The target was a PIN domain from Moraxella equi: MMASYLLDTHTLLWWWVCPSSLSANARAQIANKDNQIFISLINLWELGIKYQKGKLPIAQKAVEWFEILAKEDGFVILSTKLIHARTASSYQQAHSDPFDRMLVAQAECERLILSRPYQTLLTKQKTILVQCKL

The starting binder was a nanobody of 118 residues: QVQLQESGGGLVQAGGSLRLSCAASGTLSSNYAVGWYRQAPGKERELVAGIFSEIKIAYADSVKSRFTISRDNAKNTVYLQMNSLKPEDTAVYYCAAFNWLEPPKDYWGQGTQVTVSS

Co-folded model of the target and the binder:
Amino acid sequence: MMASYLLDTHTLLWWWVCPSSLSANARAQIANKDNQIFISLINLWELGIKYQKGKLPIAQKAVEWFEILAKEDGFVILSTKLIHARTASSYQQAHSDPFDRMLVAQAECERLILSRPYQTLLTKQKTILVQCKL
Amino acid sequence: QVQLQESGGGLVQAGGSLRLSCAASGTLSSNYAVGWYRQAPGKERELVAGIFSEIKIAYADSVKSRFTISRDNAKNTVYLQMNSLKPEDTAVYYCAAFNWLEPPKDYWGQGTQVTVSS
Repeated sequence: MMASYLLDTHTLLWWWVCPSSLSANARAQIANKDNQIFISLINLWELGIKYQKGKLPIAQKAVEWFEILAKEDGFVILSTKLIHARTASSYQQAHSDPFDRMLVAQAECERLILSRPYQTLLTKQKTILVQCKL
Repeated sequence: QVQLQESGGGLVQAGGSLRLSCAASGTLSSNYAVGWYRQAPGKERELVAGIFSEIKIAYADSVKSRFTISRDNAKNTVYLQMNSLKPEDTAVYYCAAFNWLEPPKDYWGQGTQVTVSS
């Protein structure tokens, strides 16, 4: 079955750094050549601003190499459109993360399935770093 | 501290091959992203090929299928095999390494000239 996904920033970073840290289902869906995988300039922005503060220096190289890595994986990079920003601004959750608001809006406007961090991934972040020698 | 030294550049006719080597004086662990960049006169430096992580390798479209990046951890060396060379590949080629577990520090070689004659 063919599906179109928009990756959230956590999923994208771990796909590039250590895909064994993603769930088997996430890995299978991203690796499936019948699926269309989208990533966003919002991912790029979040990597550059948010993730370097979390002591993950590789995020800086993911920013620098963003386009070449995306192209090698066959990912489509979404630009930001007026409708994305307008839709994100209309959500009633005033305190939600602005990166997440934009990604949700892009997924909604472009009819994509947004990958989301799961609580299990967040809990295992330190284990993942040790396993991949990060 | 890591010091990088490129070798293997030179003059070659179009259609020919060259192999660039980048020897590191310090240990290049799996915690280093490594890449080859090039800069032609009057142009910005561009990433040509990179090993982002142990399993993620990427190439610029202009060199895909013609160039192959590899690293030999036992010899502490990064290679760029360049086949089917074209005059537009003429540039100074730089090896670079980026540590991503400690505060970021980029290490660059001094560059090696590659000239492809028509």

The site was largely helical, with the target's W16, I58, W65, I68 and L69 offering a hydrophobic surface, bordered by charged residues such as K61, E64, K71, E72 and D73. The nanobody met it with CDR2, CDR3 and part of its framework. Positions are numbered sequentially along each chain, not by an antibody scheme. All structures and binding changes were computer predictions, not laboratory measurements. Each candidate was compared with the parent sequence, meaning the best design up to that point.

The first candidate changed F to D at position 52, in CDR2, where the ring had rested among the target's W16, I58, K61, A62, W65 and L69. The substitution was expected to hurt binding badly. No reliable bound structure emerged, so the new contacts could not be read. A short, charged side chain would probably leave this hydrophobic pocket underfilled while giving up its favorable contact with water.

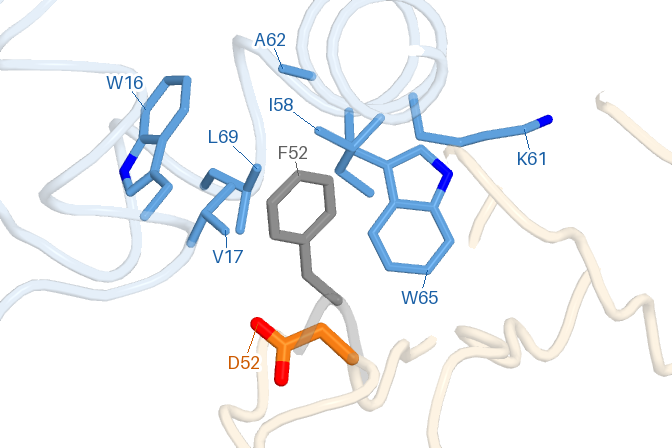
F to D at binder position 52, overlaid on the parent's pose near target W16, I58, W65 and L69, with the old side chain gray, the new one orange and target residues blue. Here and below, any dashes link polar atoms that lie close in one sampled model; the description keeps to bonds found in a majority of the models.

The next substitution was G to D at position 35, a CDR1 residue that had made no consistent contact with the target. It was expected to hurt considerably, and the binder's placement became uncertain. Lost contacts could not explain this. Glycine has no side chain, so one possibility was that aspartate brought bulk and charge into a space with little room for either.

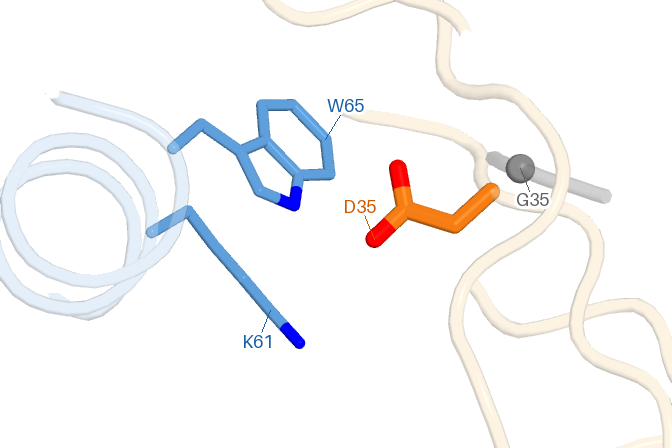
G to D at binder position 35, with target K61 and W65.

Another candidate changed F to W at position 52, enlarging the ring that had sat against the target's W16, I58, W65 and L69. This was expected to hurt severely, and it gave no dependable pose. Tryptophan kept the aromatic character, so the result suggested that the pocket was sensitive to size and shape as well as polarity.

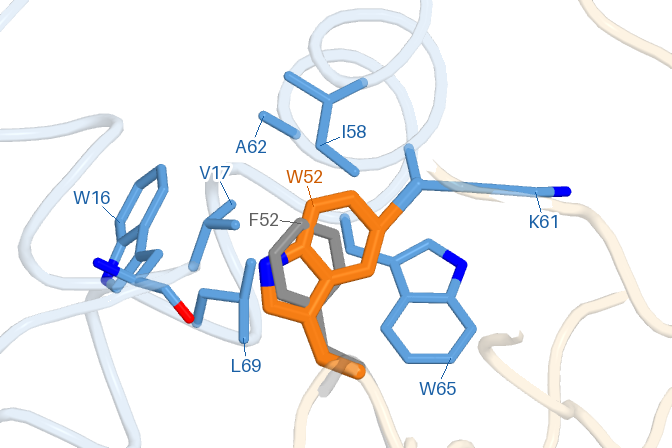
F to W at binder position 52, among target W16, I58, W65 and L69.

In CDR2, S to R at position 53 replaced a serine that had hydrogen-bonded to the backbone of the target's W16. The change was expected to hurt a great deal, with the bound arrangement left unresolved. Serine can bond to a backbone at close range, and the long, charged arginine probably could not do so from the same spot.

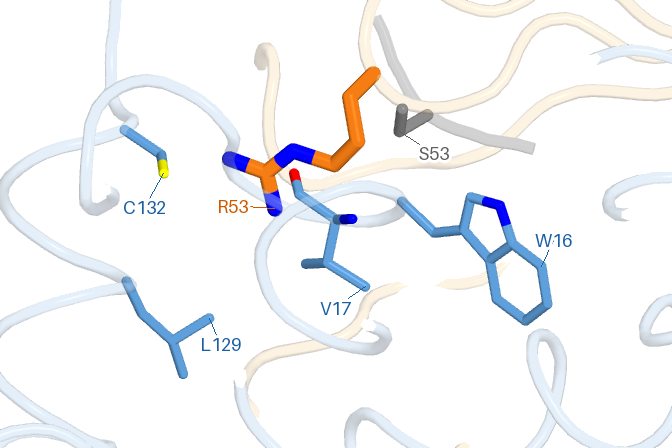
S to R at binder position 53, with target W16, V17, L129 and C132.

The same serine, with its bond to the backbone of the target's W16, was then exchanged for a shorter charged residue, S to D at position 53. This too was expected to hurt heavily and yielded no trustworthy complex. Since both charges fared poorly, the position seemed to need a small, neutral hydrogen-bonding group. Aspartate, unlike serine, cannot ordinarily donate a hydrogen bond from its side chain.

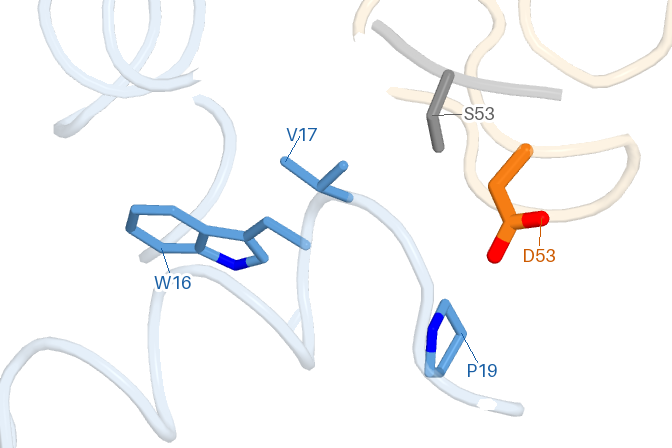
S to D at binder position 53, with target W16, V17 and P19.

The following candidate carried F to V at position 52, again replacing the ring nestled between the target's W16, I58, W65 and L69. It was expected to hurt, though less than aspartate or tryptophan had, and its pose was also uncertain. Valine preserved the hydrophobic character but was probably too short to reach across the pocket.

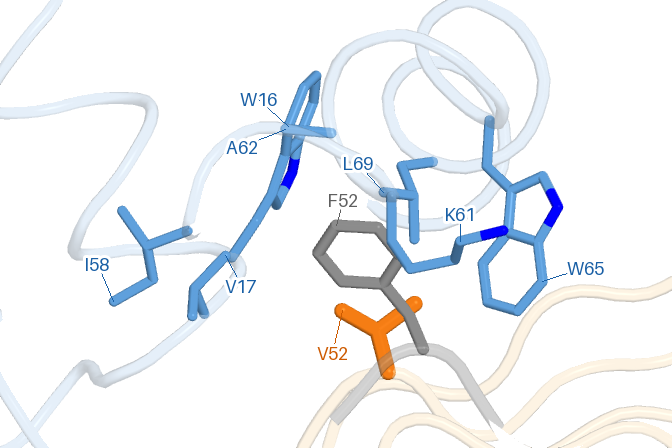
F to V at binder position 52, among target W16, I58, W65 and L69.

Nearby in CDR2, G to E at position 50 added a side chain where glycine had only grazed the target's W65. The substitution was expected to hurt greatly, and no convincing bound structure was found. The absence of a side chain may have been what let the target's bulky tryptophan lie close, whereas glutamate would crowd it with a charged group.

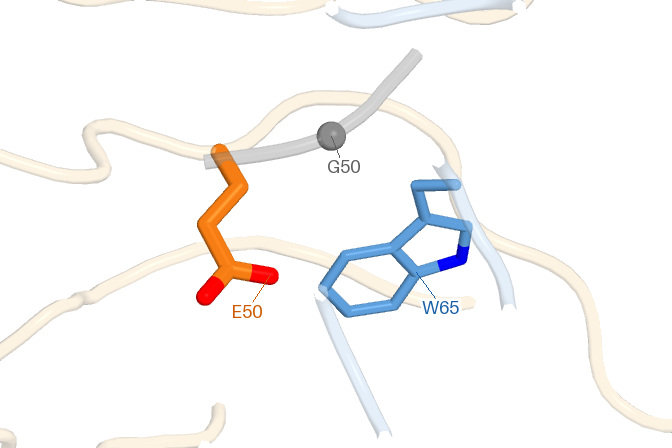
G to E at binder position 50, beside target W65.

A charge reversal came next, K to E at position 56 in CDR2. The lysine had lain along the target's W16 and L69 and formed a salt bridge with its D73. Reversing the charge was expected to hurt sharply, and the binder no longer docked with any certainty. Glutamate probably turned the attraction to D73 into repulsion, while offering a shorter hydrocarbon stem to the nonpolar neighbors.

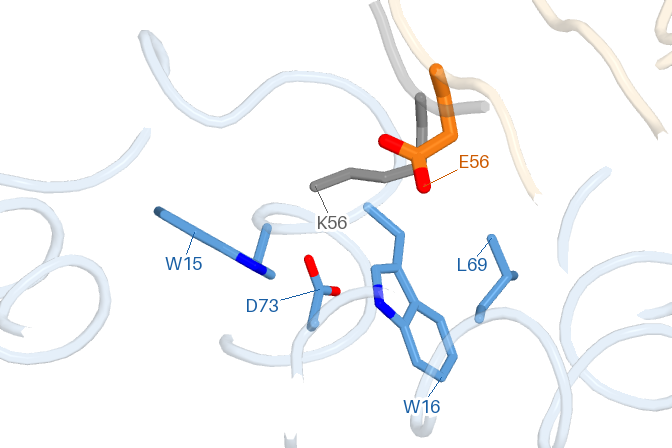
K to E at binder position 56, overlaid on the parent's pose near target W16, L69 and D73.

With A to R at position 58, also in CDR2, a candidate replaced a methyl group that had been tucked against the target's I68, L69 and E72. It was expected to hurt by a wide margin and had no reliable pose. Although the target's acidic E72 and D73 might have seemed inviting partners for arginine, the space was probably too tight for so long a side chain.

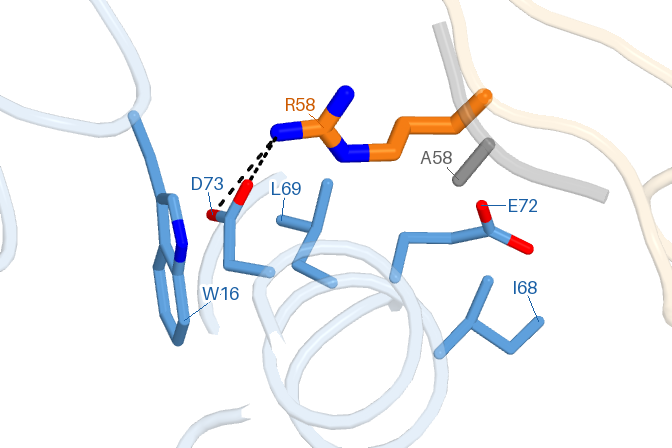
A to R at binder position 58, with target I68, L69, E72 and D73.

In CDR3, F to L at position 98 removed a ring that had leaned on the target's K61 and W65. This was expected to hurt substantially, and the complex could not be modelled with confidence. Leucine is hydrophobic too, but it lacks the broad, flat face that probably suited the neighboring tryptophan and the stem of the lysine.

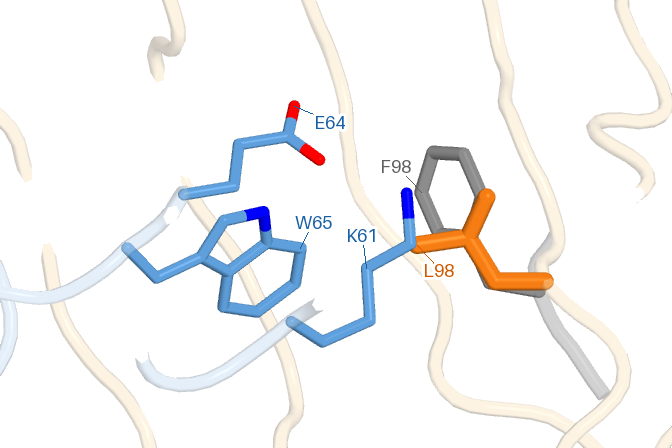
F to L at binder position 98, overlaid on the parent's pose near target K61, E64 and W65.

The next candidate made the substitution F to E at position 52, in the pocket where the ring had touched the target's W16, I58, K61, A62, W65 and L69. It was expected to hurt badly, again without a credible pose. Neither glutamate's extra length over aspartate nor the nearby positive charge of the target's K61 appeared to compensate for the lost ring. Taken together, the variants here pointed to a need for a nonpolar group of phenylalanine's size and shape.

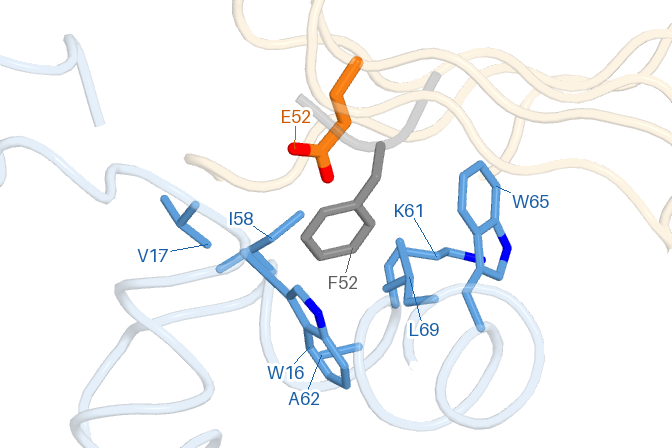
F to E at binder position 52, among target W16, I58, K61, W65 and L69.

Elsewhere in CDR2, I to V at position 55 trimmed a side chain that had rested on the target's P19. The substitution was expected to help, and this candidate became the parent sequence. Valine still lay against P19, so the contacts did not explain the gain. Perhaps the shorter branched side chain kept the useful hydrophobic contact with a more comfortable fit.

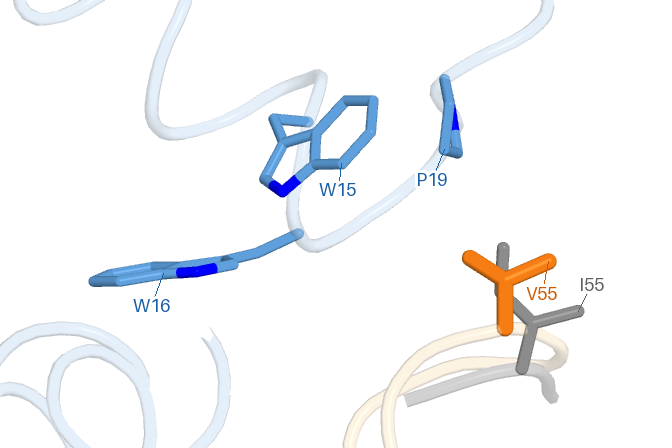
I to V at binder position 55, with target W15, W16 and P19.

On that background, P to G at position 103 altered a CDR3 residue with no lasting contact to the target. The change was expected to help and was carried forward alongside V55. The new glycine lightly brushed the target's P57, while the binder's P104 lost its contact with that residue. So small an exchange hardly accounted for the result. Proline restricts the backbone and glycine frees it, so the loop may have settled into a more favorable shape.

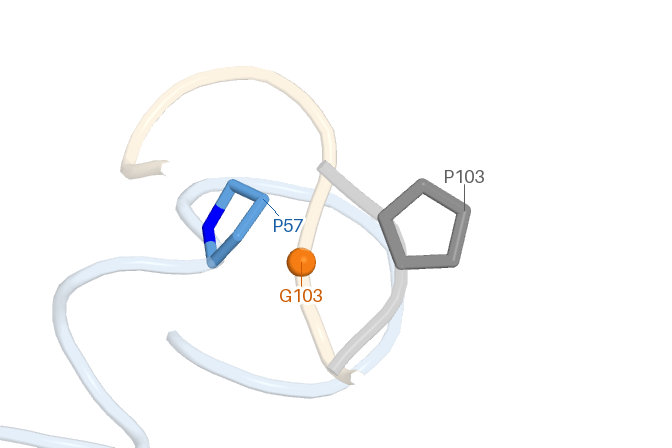
P to G at binder position 103, near target P57.

Also in CDR3, W to I at position 100 replaced a large ring that had contacted the target's V17, I58 and L134. This was expected to help, and it joined V55 and G103 in the parent sequence. The isoleucine sat against the target's I58 and K133, and its backbone formed a hydrogen bond with the backbone of I58. The binder's K56 also gained a contact with the target's E72. A more compact hydrophobic residue probably let the loop approach closely enough for the two backbones to pair.

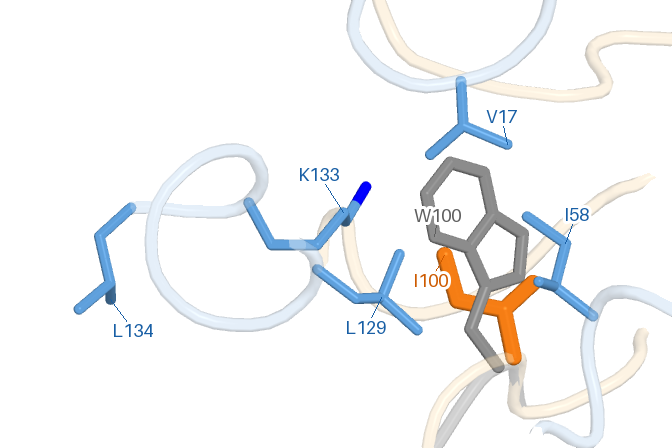
W to I at binder position 100, with target V17, I58, K133 and L134.

A candidate then changed F to G at position 98. In the current parent sequence, this ring lay against the target's P57, Q60 and K61. Removing it was expected to hurt, and the substitution was not kept. Glycine retained only a faint contact with the target's K61, and the binder's K56 lost its contact with the target's E72. As with leucine earlier, the likely cost was the loss of a broad aromatic surface, which may also have steadied the binder's position.

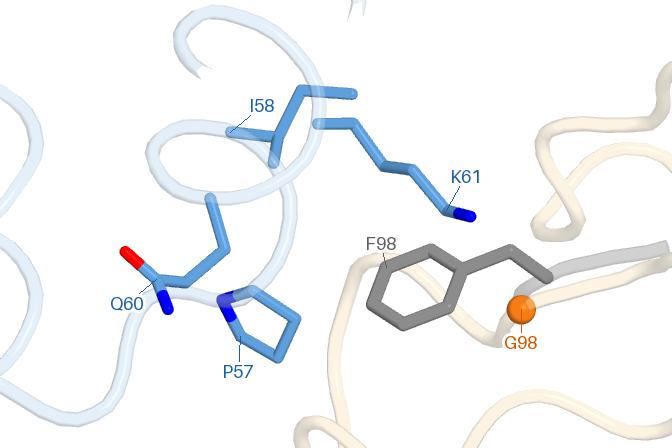
F to G at binder position 98, with target P57, I58, Q60 and K61.

The best design combined I to V at position 55, P to G at position 103 and W to I at position 100. It was predicted to bind far better than the starting nanobody, and its interface was modelled with confidence.

Its sequence was: QVQLQESGGGLVQAGGSLRLSCAASGTLSSNYAVGWYRQAPGKERELVAGIFSEVKIAYADSVKSRFTISRDNAKNTVYLQMNSLKPEDTAVYYCAAFNILEGPKDYWGQGTQVTVSS

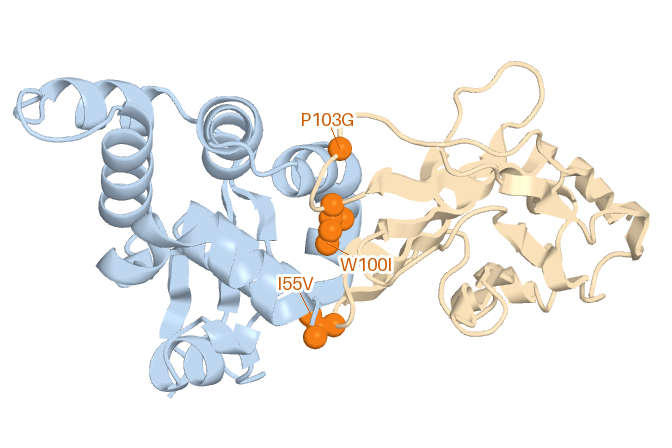
The final complex, with the target pale blue, the binder pale orange and the side chains that differ from the start shown as orange spheres.

For this target, the predictions favored a closely fitted CDR2. That meant phenylalanine at binder position 52 in the pocket around the target's W16, I58, W65 and L69, serine at 53 bonding to the backbone of W16, and lysine at 56 pairing with the target's D73. They also favored valine at 55 against the target's P19, and little or no side chain at binder positions 35, 50 and 58.

In CDR3, they favored an aromatic ring at position 98 beside the target's K61, a compact hydrophobic residue at 100 with its backbone bonded to the target's I58, and flexible glycine at 103. Other modelled contacts persisted but were never tested by substitution. The binder's Y37 hydrogen-bonded to the target's E64 and W65, and its L47 lay against W65 and I68. Its D61, K64 and D106 formed salt bridges with the target's K71, E72 and K61, respectively.

The changes to avoid, according to the predictions, were adding charge or bulk at the small binder positions 35, 50, 53 and 58, placing a negative charge opposite the target's D73, and replacing either phenylalanine at 52 or 98, even with another hydrophobic residue.